How do you cover a strip of oily and aromatic side chains while also satisfying the charged groups along its edge? That is the problem posed by this largely helical site on a DUF29 family protein from Microcystis. The binder is a 79-residue miniprotein that meets it with two helices.

The target sequence: MWNDRKFGQKSTHCLKLCYTDYVEDYRGWQETIRRSQRELEELLRDSPSLKPYWDQVFLDCYATALKSLRDNPDYQSFNLPDDCPFPQEISQILQKKVWRLNYL

The starting binder: MSEEERERERERERNLHTARLGIRKGRALEKDFADSLEMAQRDPGVTPQEIAEIALMLALSRAFLEFSKEEEREAEAMP

All structures and binding outcomes here are computational estimates, and none has been measured.

The binder's first helix runs along target W29, I33, S36 and L40. Its second stretches from target Y75 and F86 at one end to Y53 and W54 at the other. Each mutant is made from the parent, meaning the best design so far.

The first mutant combines A52->E and A59->L in the second helix, and predicted binding is essentially unchanged. Binder position 52 trades target L80 and F86 for a hydrogen bond to the N79 backbone, while position 59 leaves target C61 for Y62, A65, L66, L69 and L80. The pose shifts and other contacts come and go, so gains may simply offset losses. The starting design remains the parent.

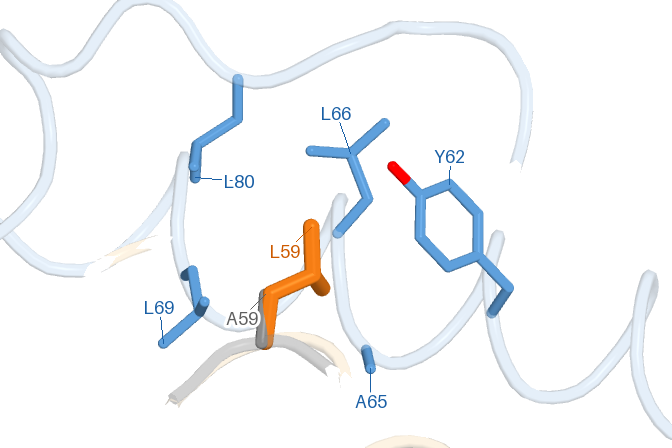
A59->L near target Y62, A65, L66, L69 and L80, with the old binder laid onto the new pose, the old side chain gray, the new one orange and the target blue. Each close-up shows one of several predicted models, with close polar atoms joined by dashes; the text follows the consensus of the predictions, so the two can differ.

A40->F with F67->Y, one change in each helix, underperforms in silico. Binder F40 adds target Y26 and I33 to its W29 contact, and the hydroxyl-bearing Y67 hydrogen bonds to target S49. However, binder S36 loses its hydrogen bond to the W29 backbone, and binder V46 comes off W29. The added bulk may disturb the fit around that tryptophan.

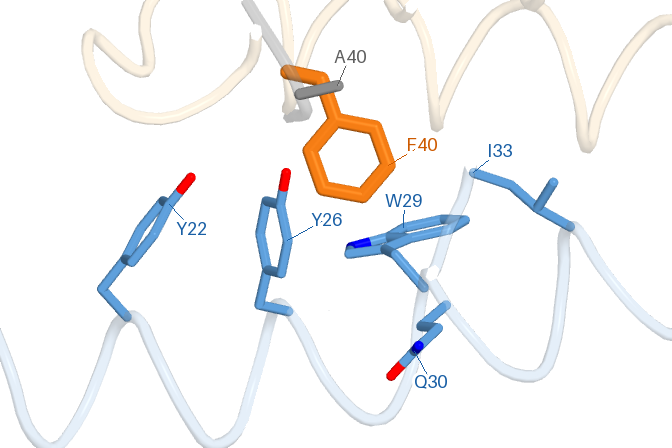
A40->F beside target Y26, W29 and I33.

F64->L, late in the second helix, is predicted to bind more weakly. The phenylalanine spans target L43, L50 and W54, whereas leucine reaches only the last two. Both are hydrophobic, so the ring's reach seems to matter.

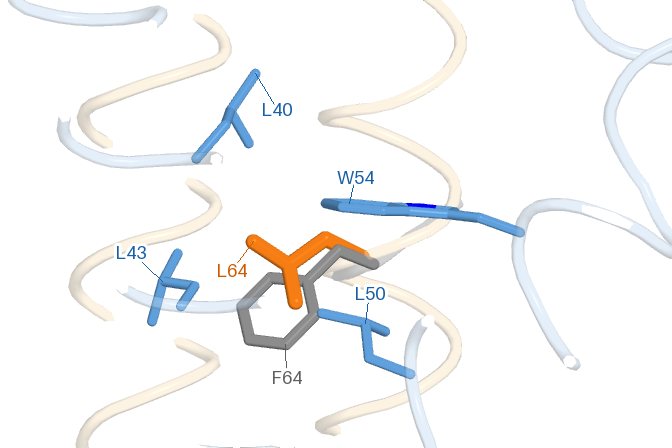
F64->L among target L40, L43, L50 and W54.

With F33->Y in the first helix and A59->K in the second, predicted binding is sharply reduced. In the parent, F33 rests against target I33, S36 and L40, and A59 against target C61. The mutant cannot be placed reliably on the target. Burying a hydroxyl or a charge could be costly, but either change might be responsible.

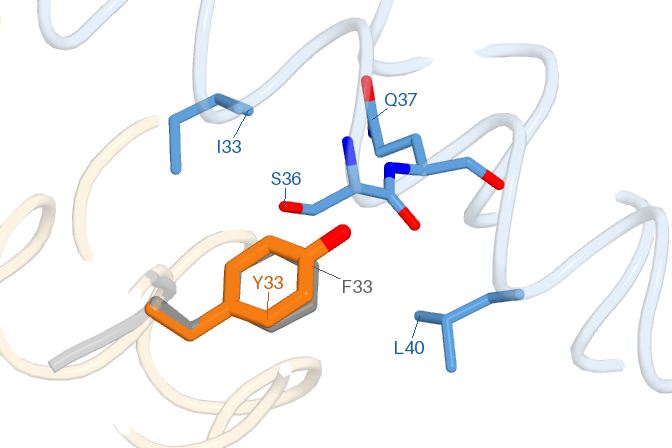
F33->Y laid onto the parent's pose, near target I33, S36, Q37 and L40.

The second-helix pair P48->F and A59->W is computed to be unfavorable. Where proline touched target F78, phenylalanine also reaches L69, Y75 and L80. The tryptophan extends from target C61 to T64 and A65, while binder A55 loses A65. The contacts alone do not explain the decline, and touching more residues is evidently no guarantee of a better fit.

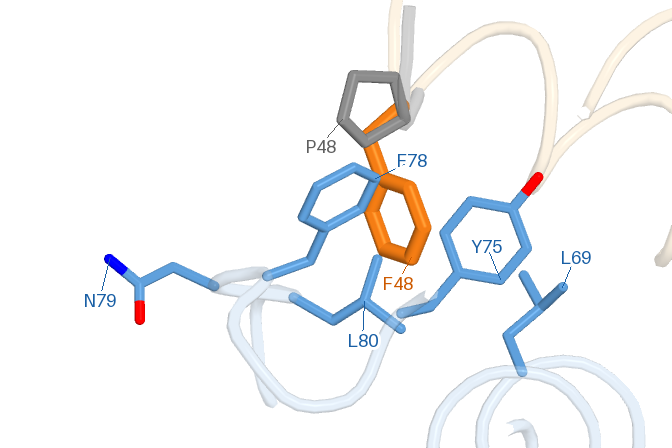
P48->F with target L69, Y75, F78 and L80.

Q41->K, at the end of the first helix, together with L60->F in the second, is predicted to be harmful. Lysine stays against target Y75, but the backbone hydrogen bond to it disappears. Binder F60 gains target L40, Y53 and V57 while losing I90 and a backbone hydrogen bond to W54. Binder L56 and F64 also lose target F86 and W54, respectively, suggesting that the ring unsettles its neighbors.

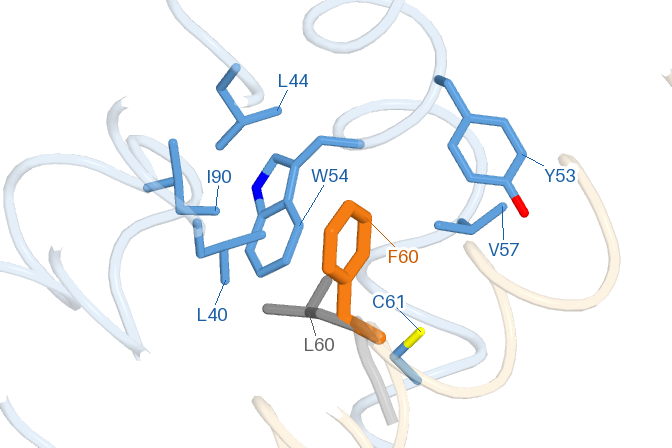
L60->F amid target L40, Y53, W54, V57, C61 and I90.

The mutant carrying D43->W in the connecting loop and I51->M in the second helix underperforms in silico. The tryptophan adds target Y22, D25 and Y26 to the existing W29 contact, and methionine keeps isoleucine's partners, target L69 and Y75. Binder F33 loses target I33 and the hydrogen bonding at W29 rearranges, which may outweigh the extra coverage.

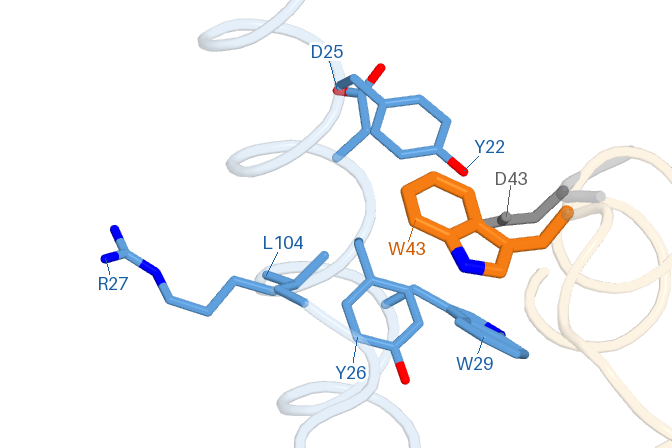
D43->W next to target Y22, D25, Y26 and W29.

K25->R in the first helix, with Q49->E in the second, outperforms the parent in silico. The lysine only grazed target L43. Arginine lies against it and forms salt bridges with target E39 and D46, while binder position 49 stays on target F86. Arginine's broad, positively charged tip suits this acidic edge and is the likelier cause, though neither change is tested alone. Both pass into the new parent.

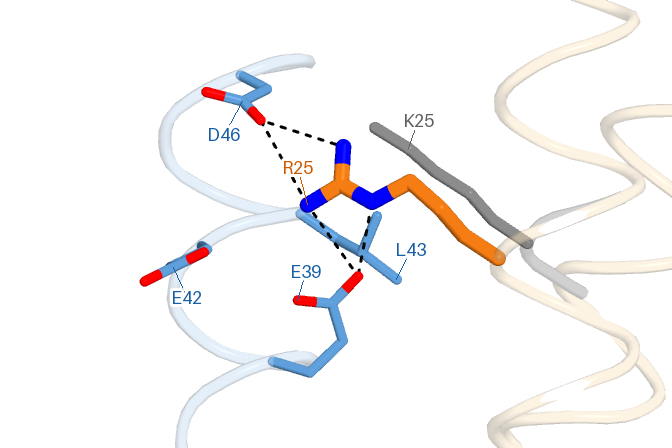
K25->R facing target E39, E42, L43 and D46.

A55->F plus S61->F, both in the second helix, is predicted to bind much more weakly. Binder F55 spreads from target A65 to S68, L69 and Y75, and F61 presses on target L40, which serine hardly reached. Meanwhile binder L29 and F33 lose L40, and binder I51 loses L69. The rings seem to displace packing that was already in place.

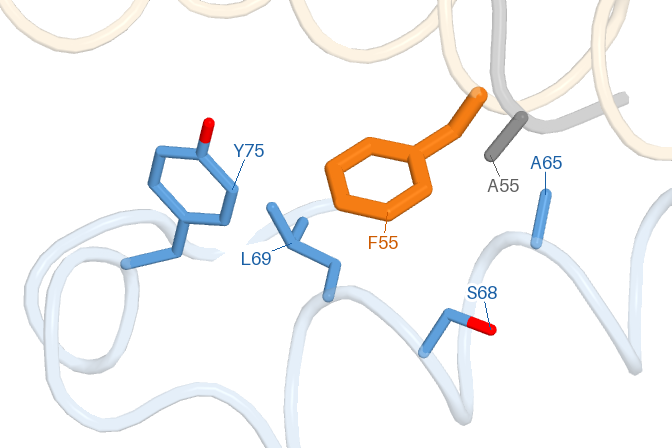
A55->F against target A65, S68, L69 and Y75.

When Q41->M and I51->V are made on either side of the loop, predicted binding is improved. Glutamine touched target Y75, and methionine reaches L69 as well. The smaller valine keeps both of those target residues, although binder F67 slips off target L50. A flexible nonpolar side chain plausibly suits this patch better than an amide, but the credit belongs to the pair, and both are carried forward.

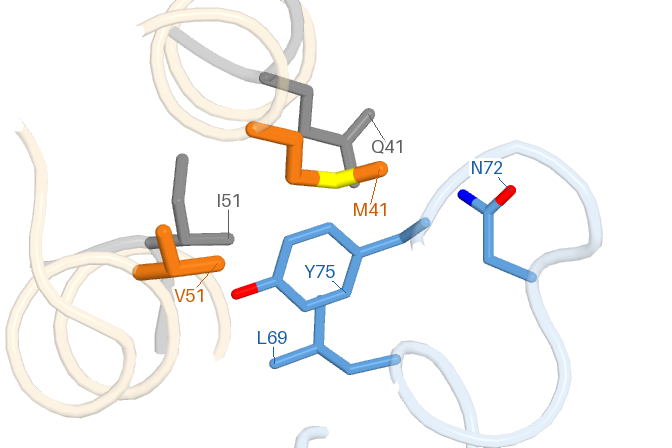
Q41->M and I51->V around target L69, N72 and Y75.

F67->H, at the far end of the second helix's contact surface, is predicted to be harmless. Either ring lies against target Y53, so this spot appears to tolerate a more polar aromatic. With no clear gain, the parent keeps F67.

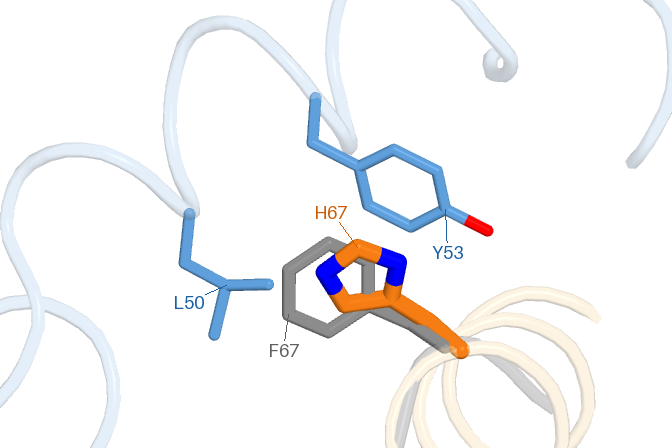
F67->H beside target L50 and Y53.

Pairing S36->A in the first helix with F64->L in the second is computed to be unfavorable. Alanine still touches target W29 and I33 but cannot make serine's hydrogen bond to the W29 backbone. Leucine again falls short of target L43. Since F64->L underperformed by itself, it is the stronger suspect.

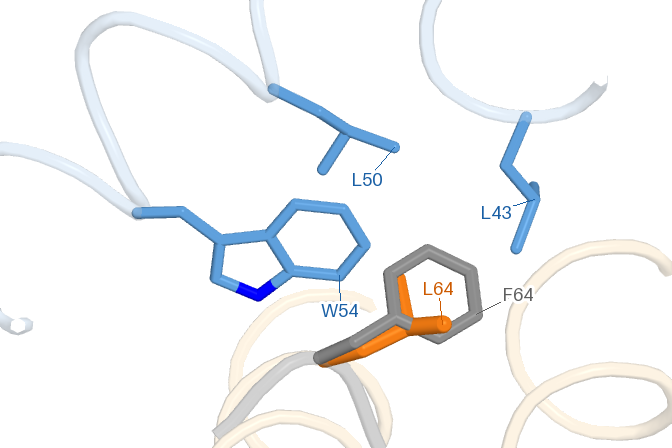
F64->L with target L43, L50 and W54.

D32->N, in the first helix, leaves predicted binding about the same. The side chain stays on target T32 and exchanges a salt bridge with target R35 for a hydrogen bond to target S36. One polar interaction may compensate for the other, and the parent retains D32.

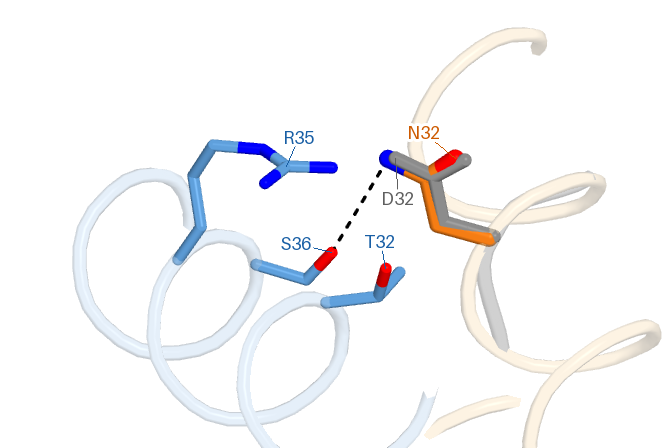
D32->N near target T32, R35 and S36.

S36->A on its own is predicted to be neutral and is not kept. Contact with target W29 and I33 survives, and losing the hydrogen bond seems to cost little. That points to F64->L as the source of the earlier pair's decline.

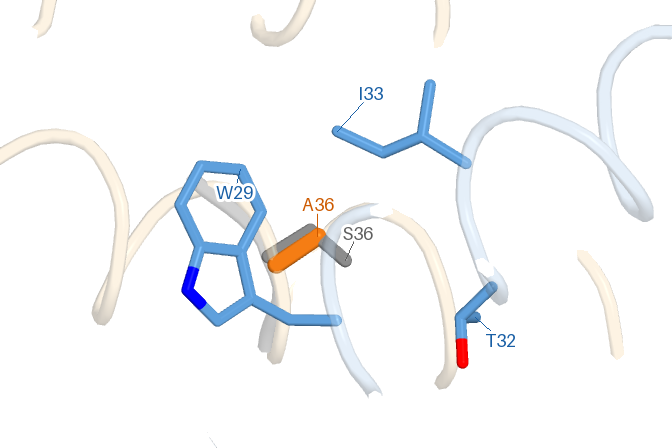
S36->A alongside target W29, T32 and I33.

L29->I in the first helix, with F64->R in the second, is predicted to be very harmful. The parent's L29 lies on target S36, E39 and L40, and its F64 on target L43, L50 and W54. No trustworthy pose emerges for the mutant. Putting a charge into that hydrophobic cluster is a plausible cause, though isoleucine's branching close to the backbone could also contribute.

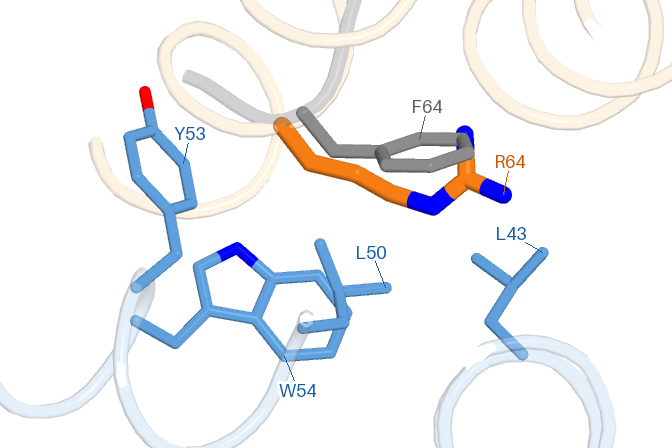
F64->R laid onto the parent's pose, by target L43, L50, Y53 and W54.

A52->L, early in the second helix, is predicted to bind more tightly. In the parent, alanine touches only target F86. Leucine reaches Y62, A65, L66, L69, L80 and P81 too, apparently filling a hydrophobic pocket between a target helix and the following loop. The glutamate tried here earlier met target N79 instead, as might be expected of a charged group. Binder S36 loses some packing on target W29, but this mutant becomes the parent.

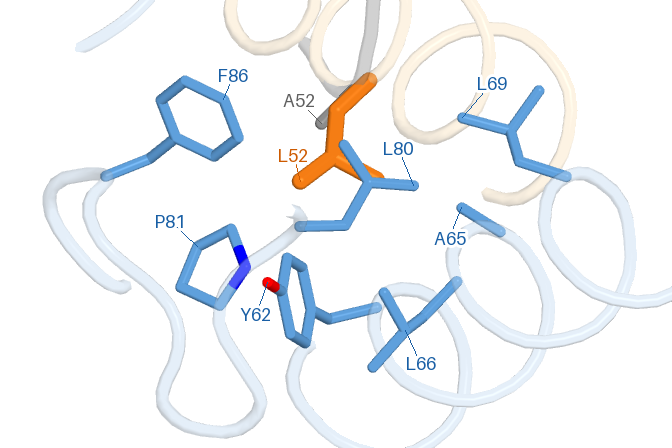
A52->L among target Y62, A65, L66, L69, L80, P81 and F86.

With S36->A made in this new parent, predicted binding is effectively unchanged. Alanine swaps the hydrogen bond to target W29 for nonpolar contact with it, and binder F33 regains target I33. The exchange looks even, so serine stays.

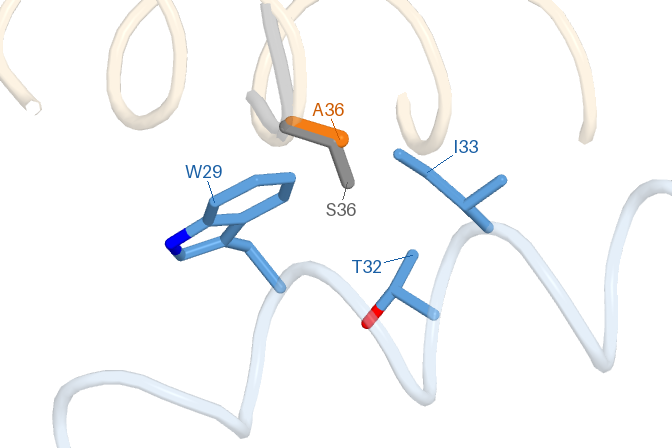
S36->A next to target W29, T32 and I33.

L52->F underperforms in silico. The ring keeps much of the pocket and adds target F78, but loses P81 and F86. Binder E49 and E53 also come away from F86, and binder A55 from target L69. A larger, flatter side chain probably fits this space less well than leucine, which is retained.

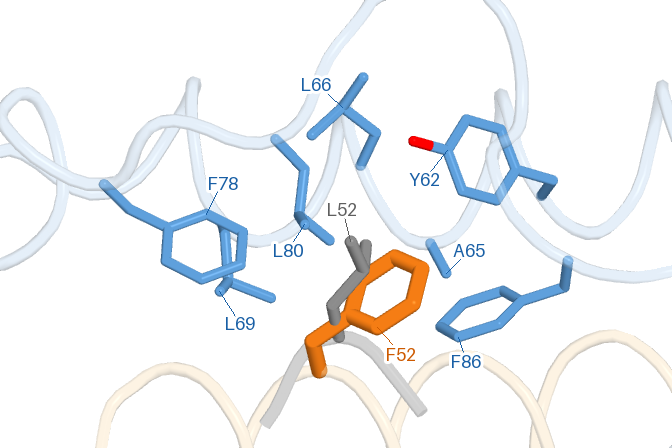
L52->F with target Y62, A65, L66, L69, F78, L80 and F86.

The best design therefore carries K25->R, Q41->M, Q49->E, I51->V and A52->L. It far outperforms the start in silico, and its interface is predicted with confidence.

Its sequence: MSEEERERERERERNLHTARLGIRRGRALEKDFADSLEMAMRDPGVTPEEVLEIALMLALSRAFLEFSKEEEREAEAMP

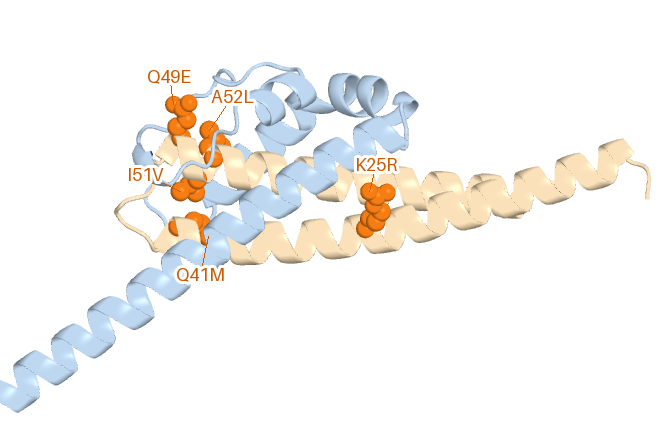
The final complex, with the target pale blue, the binder pale orange and the side chains that differ from the start as orange spheres.

The predictions favor a binder whose second helix presents hydrophobic side chains of closely matched size. The clearest cases are leucine at 52, in the pocket lined by target Y62, L69 and F86, and phenylalanine at 64, spanning target L43, L50 and W54. Binder L56 and L60 fill the stretch between them, with small alanines at 55 and 59, while L29 and F33 cover target L40 from the first helix. Toward the edges, the favored design has arginine at 25 facing target E39, E42 and D46, and methionine at 41 with valine at 51 near target Y75, though these preferences come from paired changes.

Binder positions 32, 36 and 67 tolerate the conservative replacements tried there singly. The predictions argue against shrinking F64 or enlarging L52 to a ring. Less directly, they also disfavor adding polar or charged groups at 33 and 64, lysine at 59, and bulky aromatics at 40, 43, 48, 55, 59, 60 or 61, where new contacts tend to come at the expense of existing ones.